Q: I want to understand what makes a small protein bind this target better. Here are the target and the binder that serves as the starting point. What is the target?

Target sequence: MCSSEYIETHRHLFDNGATRFQKFKPNVDYQDGLVGDDLGNSFWLSTKDADIIQEIGKGNNRLYETLLGFDEGYLEDGPLYRLDVSPEVVSQKGVSIPSSNEKGANSWWRPGGRTYPGNMPEGVMKDISTKKGEHIWSIVN
Starting binder sequence: EDEDEEEIERRAEIIFEFLIDQVARMIRDGRSPREIVEFLRRFLENFAKDNDDESARFRIVRRILEELLNDFAALARQ

Modelled complex:
């Protein structure tokens, strides 16, 4: 059970925006689809942490897998997509700590708001639209 | 030549500082020493495997390892 101090500290990590890295192009969602799973949940890093790991990873999908908690080889040699939401969107939608009921990105994943093995702080956002206006996307690789 | 070495040093420093920050975060979060070592091993192995600029990547890894060894040597003297 997370303390209220941990929860508040975790939430503030996202005060300057949130960023999600993913294997699949966002526009493959149809029309008014949602980022993430079929309940509309998706996992995000702070934009600050995302900028750091993008600089470190520079075209190395194996490093992204380790840091983001994907199984080794999951990204293959394909592109990595980056989605950014503004601080205003984060404030409006809210960010929460991943619960034990959510399926993680790999077999090492643990609830509590950290990726494994990379230990990057991670939050859940709900109902982020794949439409323009709630996020901006780019290609990392 | 000297500019290549400066870029290698800059990259190594950025990555080293990131790794130290992540290790500190892992310690605060209660990760075991074995889990921390496994993360470092996986990270450095995956960094070294990329063939885009093999020589530069090996030099970067070497500098990161030198920094880690220097820190251990300093701690051993305390």
């Amino acid at each position: 059970m997370c303390s209220s101090e941990y929860i508040e500290t975790h939430r503030h990590l996202f005060d300057n925006g949130a960023t999600r890295f993913q294997k699949f192009k966002p526009n493959v969602d149809y029309q008014d689809g949602l980022v993430g799973d079929d309940l509309g949940n998706s996992f995000w890093l702070s934009t600050k942490d995302a900028d750091i790991i993008q600089e470190i990873g520079k075209g190395n999908n194996r490093l992204y897998e380790t840091l983001l908690g994907f199984d080794e080889g999951y990204l293959e040699d394909g592109p990595l997509y980056r989605l950014d939401v503004s601080p205003e969107v984060v404030s409006q939608k809210g960010v929460s700590i991943p619960s034990s009921n959510e399926k993680g990105a790999n077999s090492w994943w643990r609830p509590g708001g950290r990726t494994y093995p990379g230990n990057m702080p991670e939050g859940v956002m709900k109902d982020i639209s794949t439409k323009k206006g709630e996020h901006i996307w780019s290609i990392v690789n | 030549e000297d500019e290549d070495e400066e870029e290698i040093e800059r990259r190594a420093e950025i990555i080293f500082e990131f790794l130290i920050d992540q290790v500190a975060r892992m310690i605060r979060d209660g990760r075991s020493p074995r889990e921390i070592v496994e993360f470092l091993r996986r990270f450095l192995e995956n960094f070294a495997k990329d063939n885009d600029d093999e020589s530069a990547r090996f030099r970067i890894v070497r500098r990161i390892l030198e920094e880690l060894l220097n820190d251990f040597a300093a701690l051993a003297r305390q």

A: It is a membrane protein from Bacilli, and the sequence shown may be only one domain of it. The binder is a 78-residue minibinder built from helices. Structures and outcomes alike are computed predictions, not measurements, so whether any of these designs really binds is unknown.

Q: What does the target's site look like?

A: Its center is greasy: I52, I56, L63 and L67 on helices, with M120 from a loop nearby. Charges surround it, acidic at D49 and E55 and basic at K58, R62, R110 and R114. A loop from Y116 to P121 completes the site. In the starting model, the binder's first helix lays I15 and F18 on the greasy center, while its R10 and R25 pair with the target's E55 and D49. The second helix adds F39, F43 and F47.

Q: Take N46A/K49Y first, both on the binder's second helix. Is this candidate predicted to be a worse binder than the parent, meaning the best design so far?

A: No, it is predicted to bind better, and it becomes the new parent. N46 packs on the target's R62 and hydrogen-bonds to T66. A46 gives up that bond but touches R62 and L63, and its backbone bonds to N60. K49 has only a marginal contact with E72, whereas Y49 packs on R62. The aromatic ring's broader surface may help, but the two substitutions are not separated.

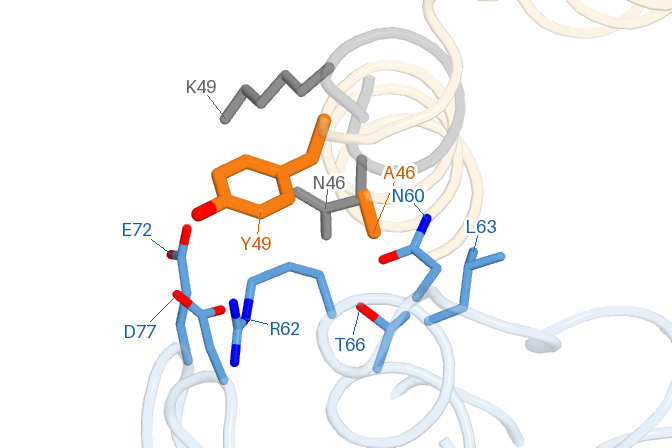
Close-up of N46A/K49Y, with old side chains in gray, new ones in orange, and the target's N60, R62, L63, T66, E72 and D77 in blue. These views use one predicted model apiece and draw its polar contacts as dashes; the text follows the consensus of the predictions, so the two can differ.

Q: Next is R25F/F43R, one substitution on each of the first two helices. Does it reduce predicted binding?

A: Yes, by a large margin, so the parent stays. In the parent, R25 rests on the target's P121, and F43 sits among I56, L63 and L67. The model finds no reliable placement for the new candidate, so there are no new contacts to compare. A charged R43 is probably a poor match for that greasy pocket, though R25F could share the blame.

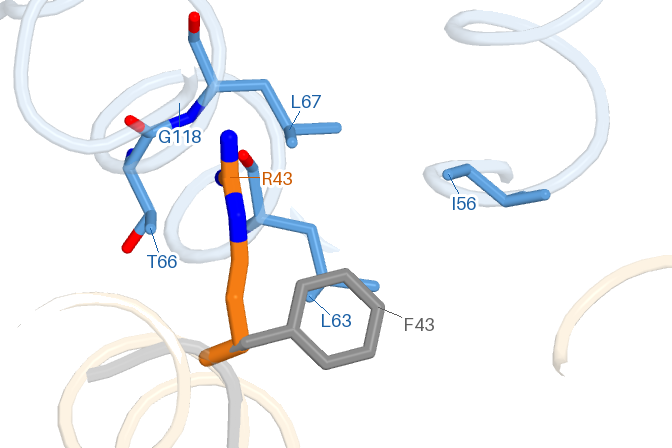
Close-up of F43R laid onto the earlier design's pose, with the target's I56, L63, T66, L67 and G118.

Q: My colleague thinks the I15Q/R28D/N51F candidate binds the target more poorly than the parent. Is that the prediction?

A: No, predicted binding is comparable, and the parent is kept. I15, on the first helix, packs on the target's I56. Q15 hydrogen-bonds to I56's backbone instead and packs on L63, which may offset the lost greasy contact. R28 and N51 have no steady contact with the target, and neither do their replacements. R10 also loses its salt bridge with E55, without a clear cost overall.

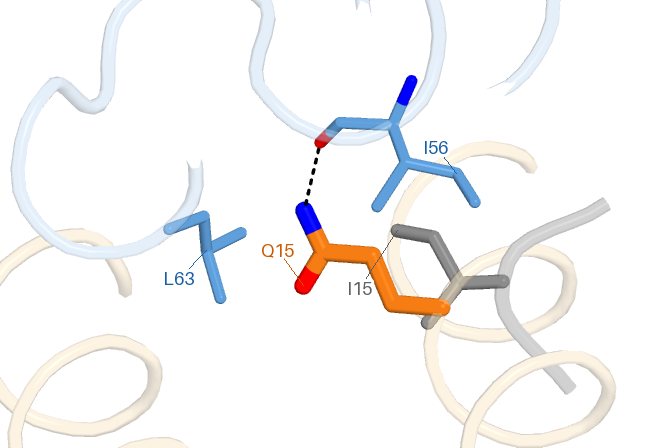
Close-up of I15Q, with the target's I56 and L63.

Q: Is the candidate with I14K/F43H predicted to be a worse binder than the parent?

A: Yes, far worse, and the parent is unchanged. On the first helix, K14 still packs on the target's E55 and gains a salt bridge with it. On the second, F43 loses its contact with I56. H43 reaches L63, T66, L67 and P117, and hydrogen-bonds to T66. The contacts alone don't explain so large a drop. A more polar ring in a greasy pocket is one possible reason, but the pair is tested only together.

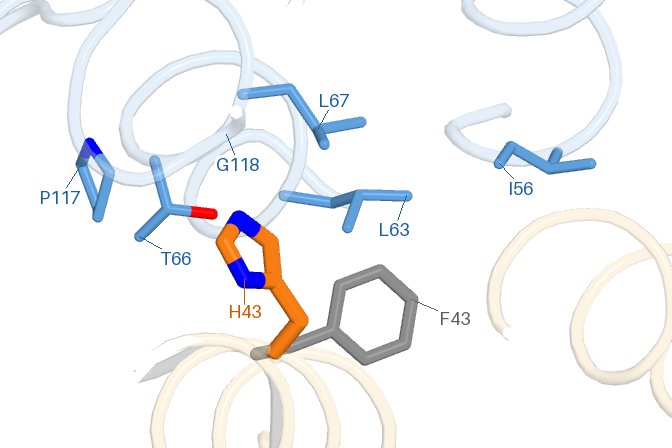
Close-up of F43H, with the target's I56, L63, T66, L67, P117 and G118.

Q: Does R11Q/I14W, with both changes on the first helix, reduce predicted binding?

A: Yes, it reduces it, so the parent carries on. R11 hydrogen-bonds to the backbone of the target's E55 and I56, while Q11 makes no steady contact. W14 packs on I52, E55 and I56, where I14 packs only on E55. The shorter, uncharged Q11 may cost more than the larger W14 returns, but that is an inference from a paired change.

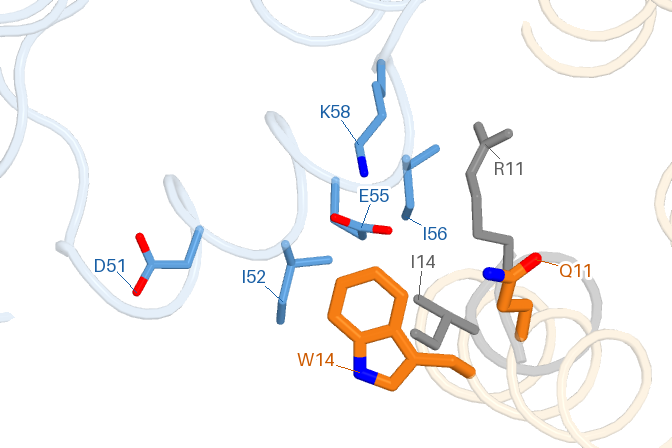
Close-up of R11Q/I14W, with the target's D51, I52, E55, I56 and K58.

Q: Now R31D/D50G. Position 31 is in the loop between the first two helices, and 50 is on the second helix. My colleague expects poorer binding than the parent's. Is that what is predicted?

A: No, it is predicted to bind more strongly, and both substitutions are carried forward. R31 sits near the target's R110, a like charge, and hydrogen-bonds to N119. D31 instead forms a salt bridge with R114. G50 gives up D50's packing on N60. An acidic side chain may suit this basic patch better, but D50G comes with it, so the credit can't be assigned.

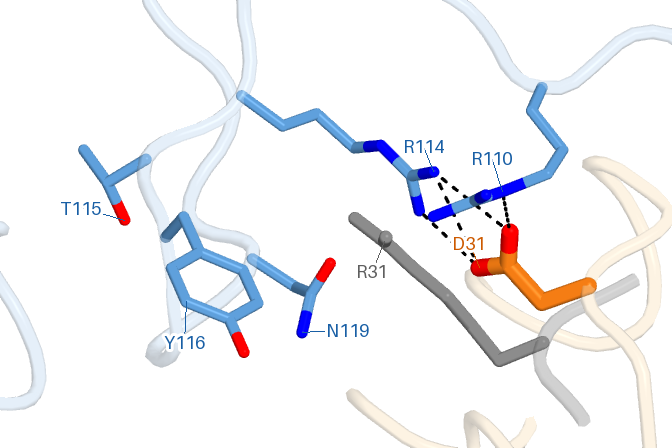
Close-up of R31D, with the target's R110, R114, T115, Y116 and N119.

Q: With that as the parent, is the I14A/R42A candidate predicted to be a worse binder?

A: No, it is predicted to bind about the same, so the parent remains. On the first helix, A14 keeps only a faint contact with the target's E55 and I56. On the second, A42 still packs on P117, as R42 does. The extra size of these two side chains may therefore matter little in this setting.

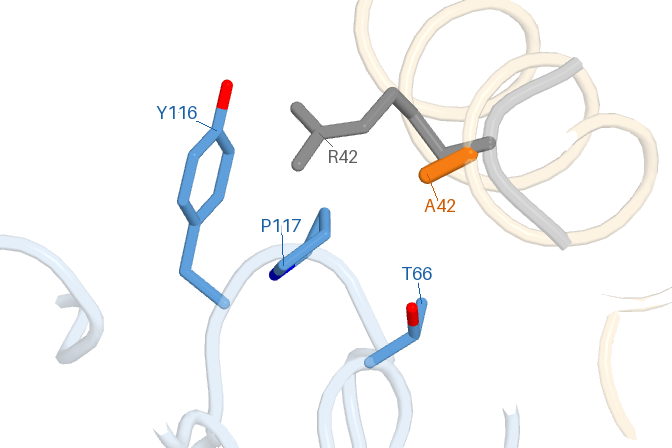
Close-up of R42A, with the target's T66, Y116 and P117.

Q: Does D29Y/E35W reduce predicted binding? Position 29 is on the first helix and 35 on the second.

A: No, predicted binding holds, without displacing the parent. D29 packs on the target's Y6 and has a salt bridge with R114; Y29 packs on both. E35 has a salt bridge with R110, whereas W35 packs on Y116 and hydrogen-bonds to N119. Aromatic contact may be making up for the lost charge pairs.

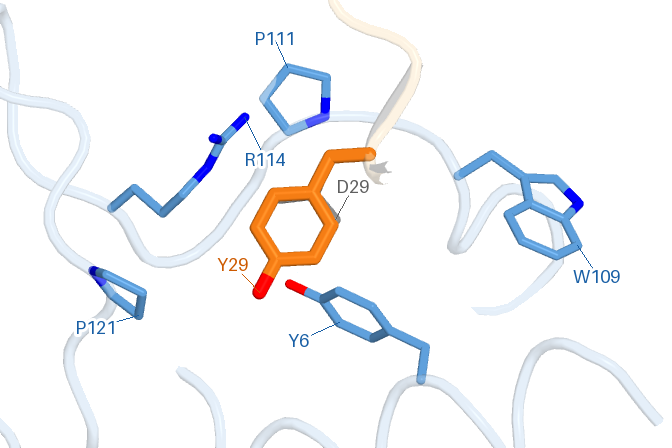
Close-up of D29Y, with the target's Y6, W109, P111, R114 and P121.

Q: The next candidate, D31R/Y49R, revisits two positions already changed. Does it bind more poorly than the parent, as my colleague believes?

A: No, the prediction is comparable binding, and D31 and Y49 stay in the parent. R31 loses the salt bridge with the target's R114 but packs on W109 and hydrogen-bonds to N119 and to R110's backbone. R49 leaves R62 and forms a salt bridge with E72. New contacts may compensate for old ones here. This weakens the case that an acidic residue is needed at 31, or an aromatic one at 49.

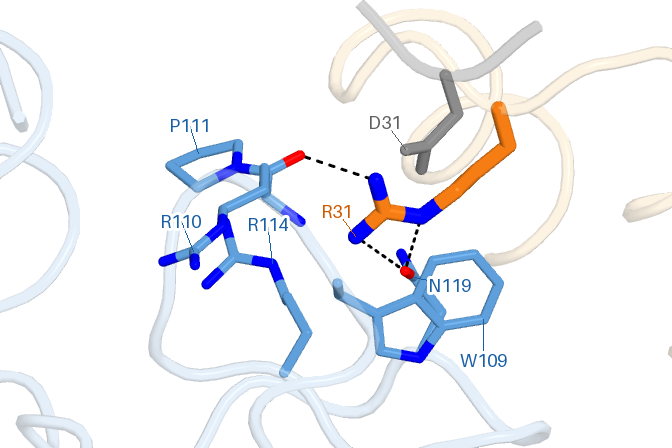
Close-up of D31R, with the target's W109, R110, P111, R114 and N119.

Q: Consider F43Y/A46S/F47H, all on the second helix. Is this candidate a worse binder than the parent, by prediction?

A: Yes, far worse, and the parent is retained. F43 packs on the target's I56, L63 and L67, F47 packs on L63, and A46 touches R62, L63 and T66. The model cannot settle on a placement for the changed binder, so its contacts can't be read. All three substitutions add polarity along a largely greasy face, which may be the problem, but no single one can be blamed.

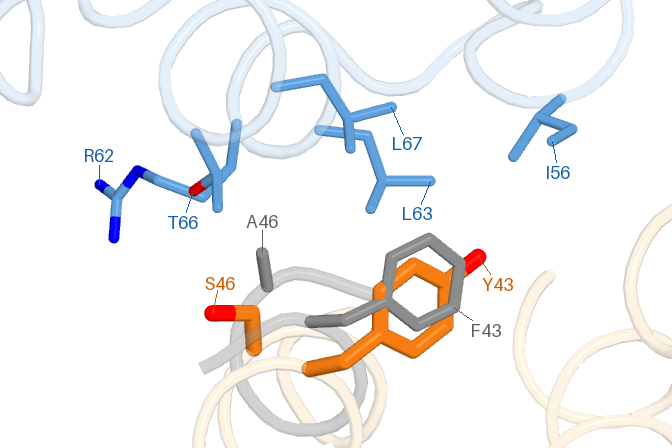
Close-up of F43Y/A46S laid onto the earlier design's pose, with the target's I56, R62, L63, T66 and L67.

Q: Does E38A/F39N/F47Y, again on the second helix, reduce predicted binding?

A: Yes, it reduces it, so none of the three is kept. A38 loses E38's hydrogen bond to the target's Y116. F39 packs on G118, but N39 makes only slight contact there and with P117 and N119. Y47 keeps just a weak touch on N60 and L63. Replacing the greasy F39 with a small polar residue may hurt, though the three effects are not separated.

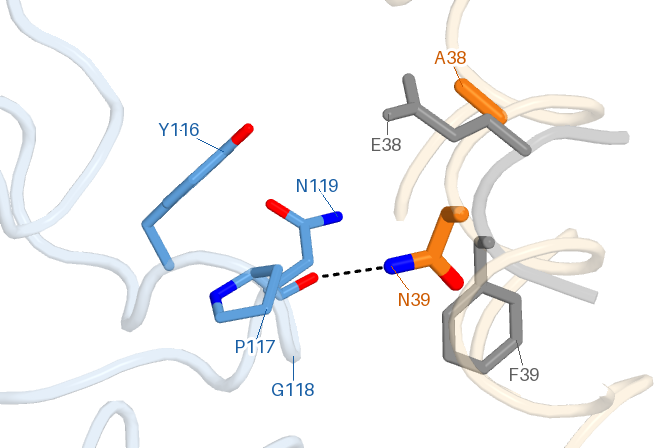
Close-up of E38A/F39N, with the target's Y116, P117, G118 and N119.

Q: E38A returns in D29T/E38A. Is my colleague right that this candidate binds more poorly than the parent?

A: No, binding is predicted to be comparable, and the parent stands. T29 still packs on the target's R114 but loses the salt bridge with it and the contact with Y6. A38 again loses the bond to Y116. These polar contacts may carry little weight. If so, the previous drop owes more to F39N, F47Y or both than to E38A.

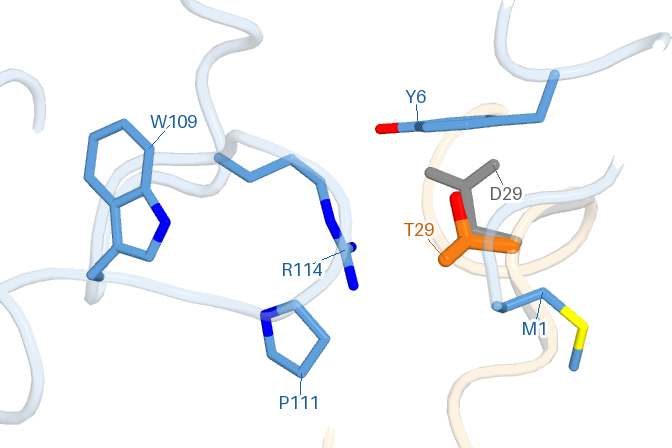
Close-up of D29T, with the target's M1, Y6, W109, P111 and R114.

Q: What about R10E/R57H, on the first and third helices? Is it predicted to be a worse binder than the parent?

A: No, it comes out about the same, so the parent is not replaced. R10 has a salt bridge with the target's E55 but also sits near K58, a like charge. E10 makes no steady contact with either. Losing an attraction and a repulsion together may roughly balance. Position 57 does not steadily touch the target before or after.

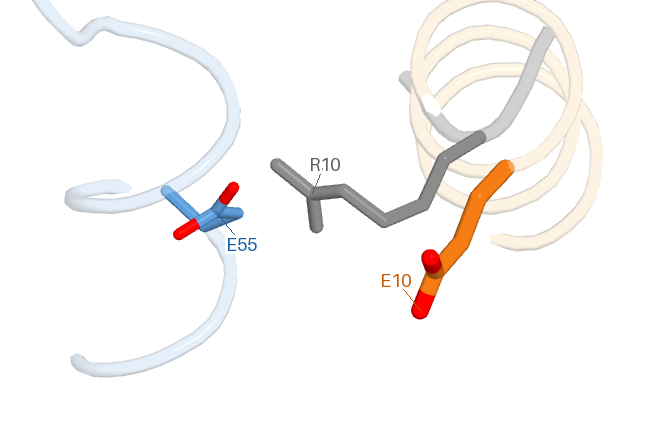
Close-up of R10E, with the target's E55.

Q: Does E9D/N51F/A73E reduce predicted binding? Positions 9 and 73 are on the first and third helices, and 51 is in the loop after the second.

A: No, it increases it, and all three substitutions enter the new parent. F51 packs on the target's N60, where N51 has no steady contact. Positions 9 and 73 have none before or after. Elsewhere, R11 gains a hydrogen bond to K58's backbone and I14 packs on I56. The larger aromatic F51 may help, but N51F brought no such contact or gain in its earlier combination, so the credit stays shared.

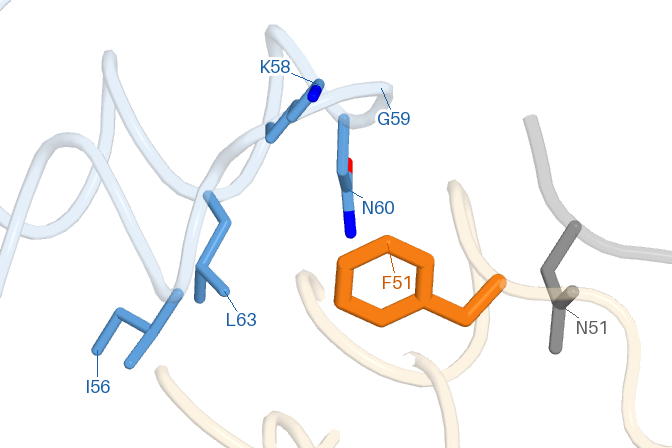
Close-up of N51F, with the old binder laid onto the new pose and the target's I56, K58, G59, N60 and L63.

Q: I14A and I15Q have each appeared in other company. Does the I14A/I15Q candidate bind more poorly than this parent, as my colleague suspects?

A: Yes, your colleague's view matches the prediction, and the parent stays. A14 barely reaches the target's I56 and loses E55. Q15 packs on I56 and L63 and hydrogen-bonds to I56's backbone. R11 also loses its bonds to the backbone of E55 and I56. Cutting greasy surface at two neighboring positions may be too much, even though each change was tolerated in an earlier combination.

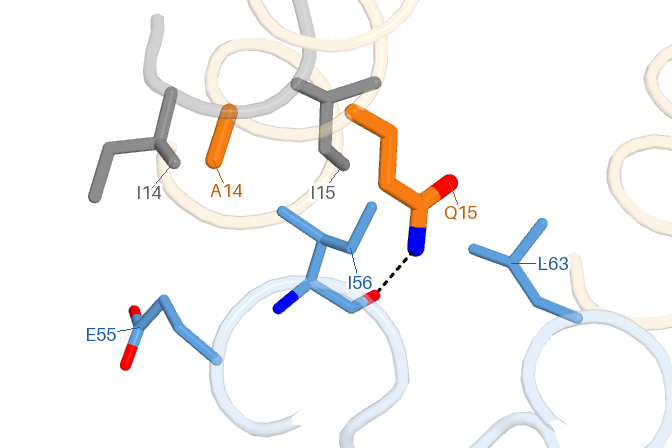
Close-up of I14A/I15Q, with the target's E55, I56 and L63.

Q: Is the candidate with R10G/D31P predicted to be a worse binder than the parent?

A: Yes, it is predicted to bind worse, leaving the parent in place. G10 loses the salt bridge with the target's E55. P31 loses the one with R114 and only grazes N119. R11 again gives up its bonds to E55 and I56. Losing both charged side chains together may be the cost, since R10E and D31R, in separate candidates, each left binding about level.

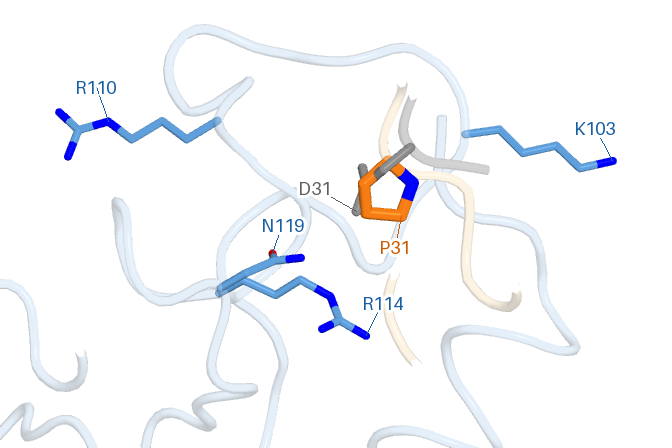
Close-up of D31P, with the target's K103, R110, R114 and N119.

Q: Does E1N/I14A/I15Q, which adds a change at the binder's start to a pair seen before, reduce predicted binding?

A: Yes, it reduces it, and the parent is kept. Position 1 has no steady contact with the target either way. A14 and Q15 behave as they did before, and R11 once more loses its bonds to the backbone of E55 and I56. R10 also loses its salt bridge with E55. The likely reason is the same: too little greasy surface at 14 and 15 together.

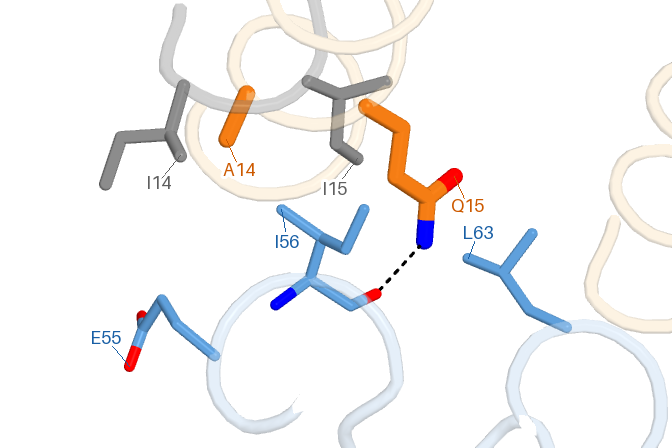
Close-up of I14A/I15Q in the candidate that also carries E1N, with the target's E55, I56 and L63.

Q: Which design is best overall, then?

A: The parent that came from E9D/N51F/A73E. It also carries N46A, K49Y, R31D and D50G, and it is predicted to bind far better than the starting design, with a confidently modelled interface.

Final binder sequence: EDEDEEEIDRRAEIIFEFLIDQVARMIRDGDSPREIVEFLRRFLEAFAYGFDDESARFRIVRRILEELLNDFEALARQ

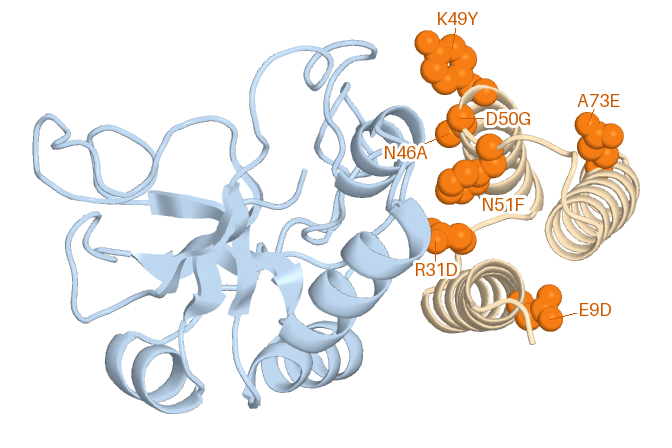
The whole final complex, with the target in pale blue, the binder in pale orange, and the side chains that differ from the start as orange spheres.

Q: What does this target want from a binder?

A: The predictions favor a greasy core first. F43 faces the target's L63 and L67, and every candidate replacing it with R, H or Y falls far behind, though always alongside another change. Keep it as F, and be wary of polar swaps at F39 and F47, which also appear only in losing combinations. F18 packs on I52, I56, L67 and M120, but no substitution tests it.

On the first helix, keep greasy surface at 14 or 15. I14A and I15Q are each tolerated in some company, but the pair together is predicted to be worse. Keep R11 long and able to hydrogen-bond: its bonds to the backbone of E55 and I56 vanish in several weaker candidates, including the one that replaces it.

The rim is more forgiving. Positions 10, 29, 31, 38 and 49 each accept at least one quite different side chain at little predicted cost, so a single salt bridge there is not decisive. Losing R10 and D31 to glycine and proline together is best avoided. Near R62 and N60, the best design uses a small A46 with aromatic Y49 and F51. That is a reasonable starting pattern, but those gains came in combinations, so the share owed to each residue remains open.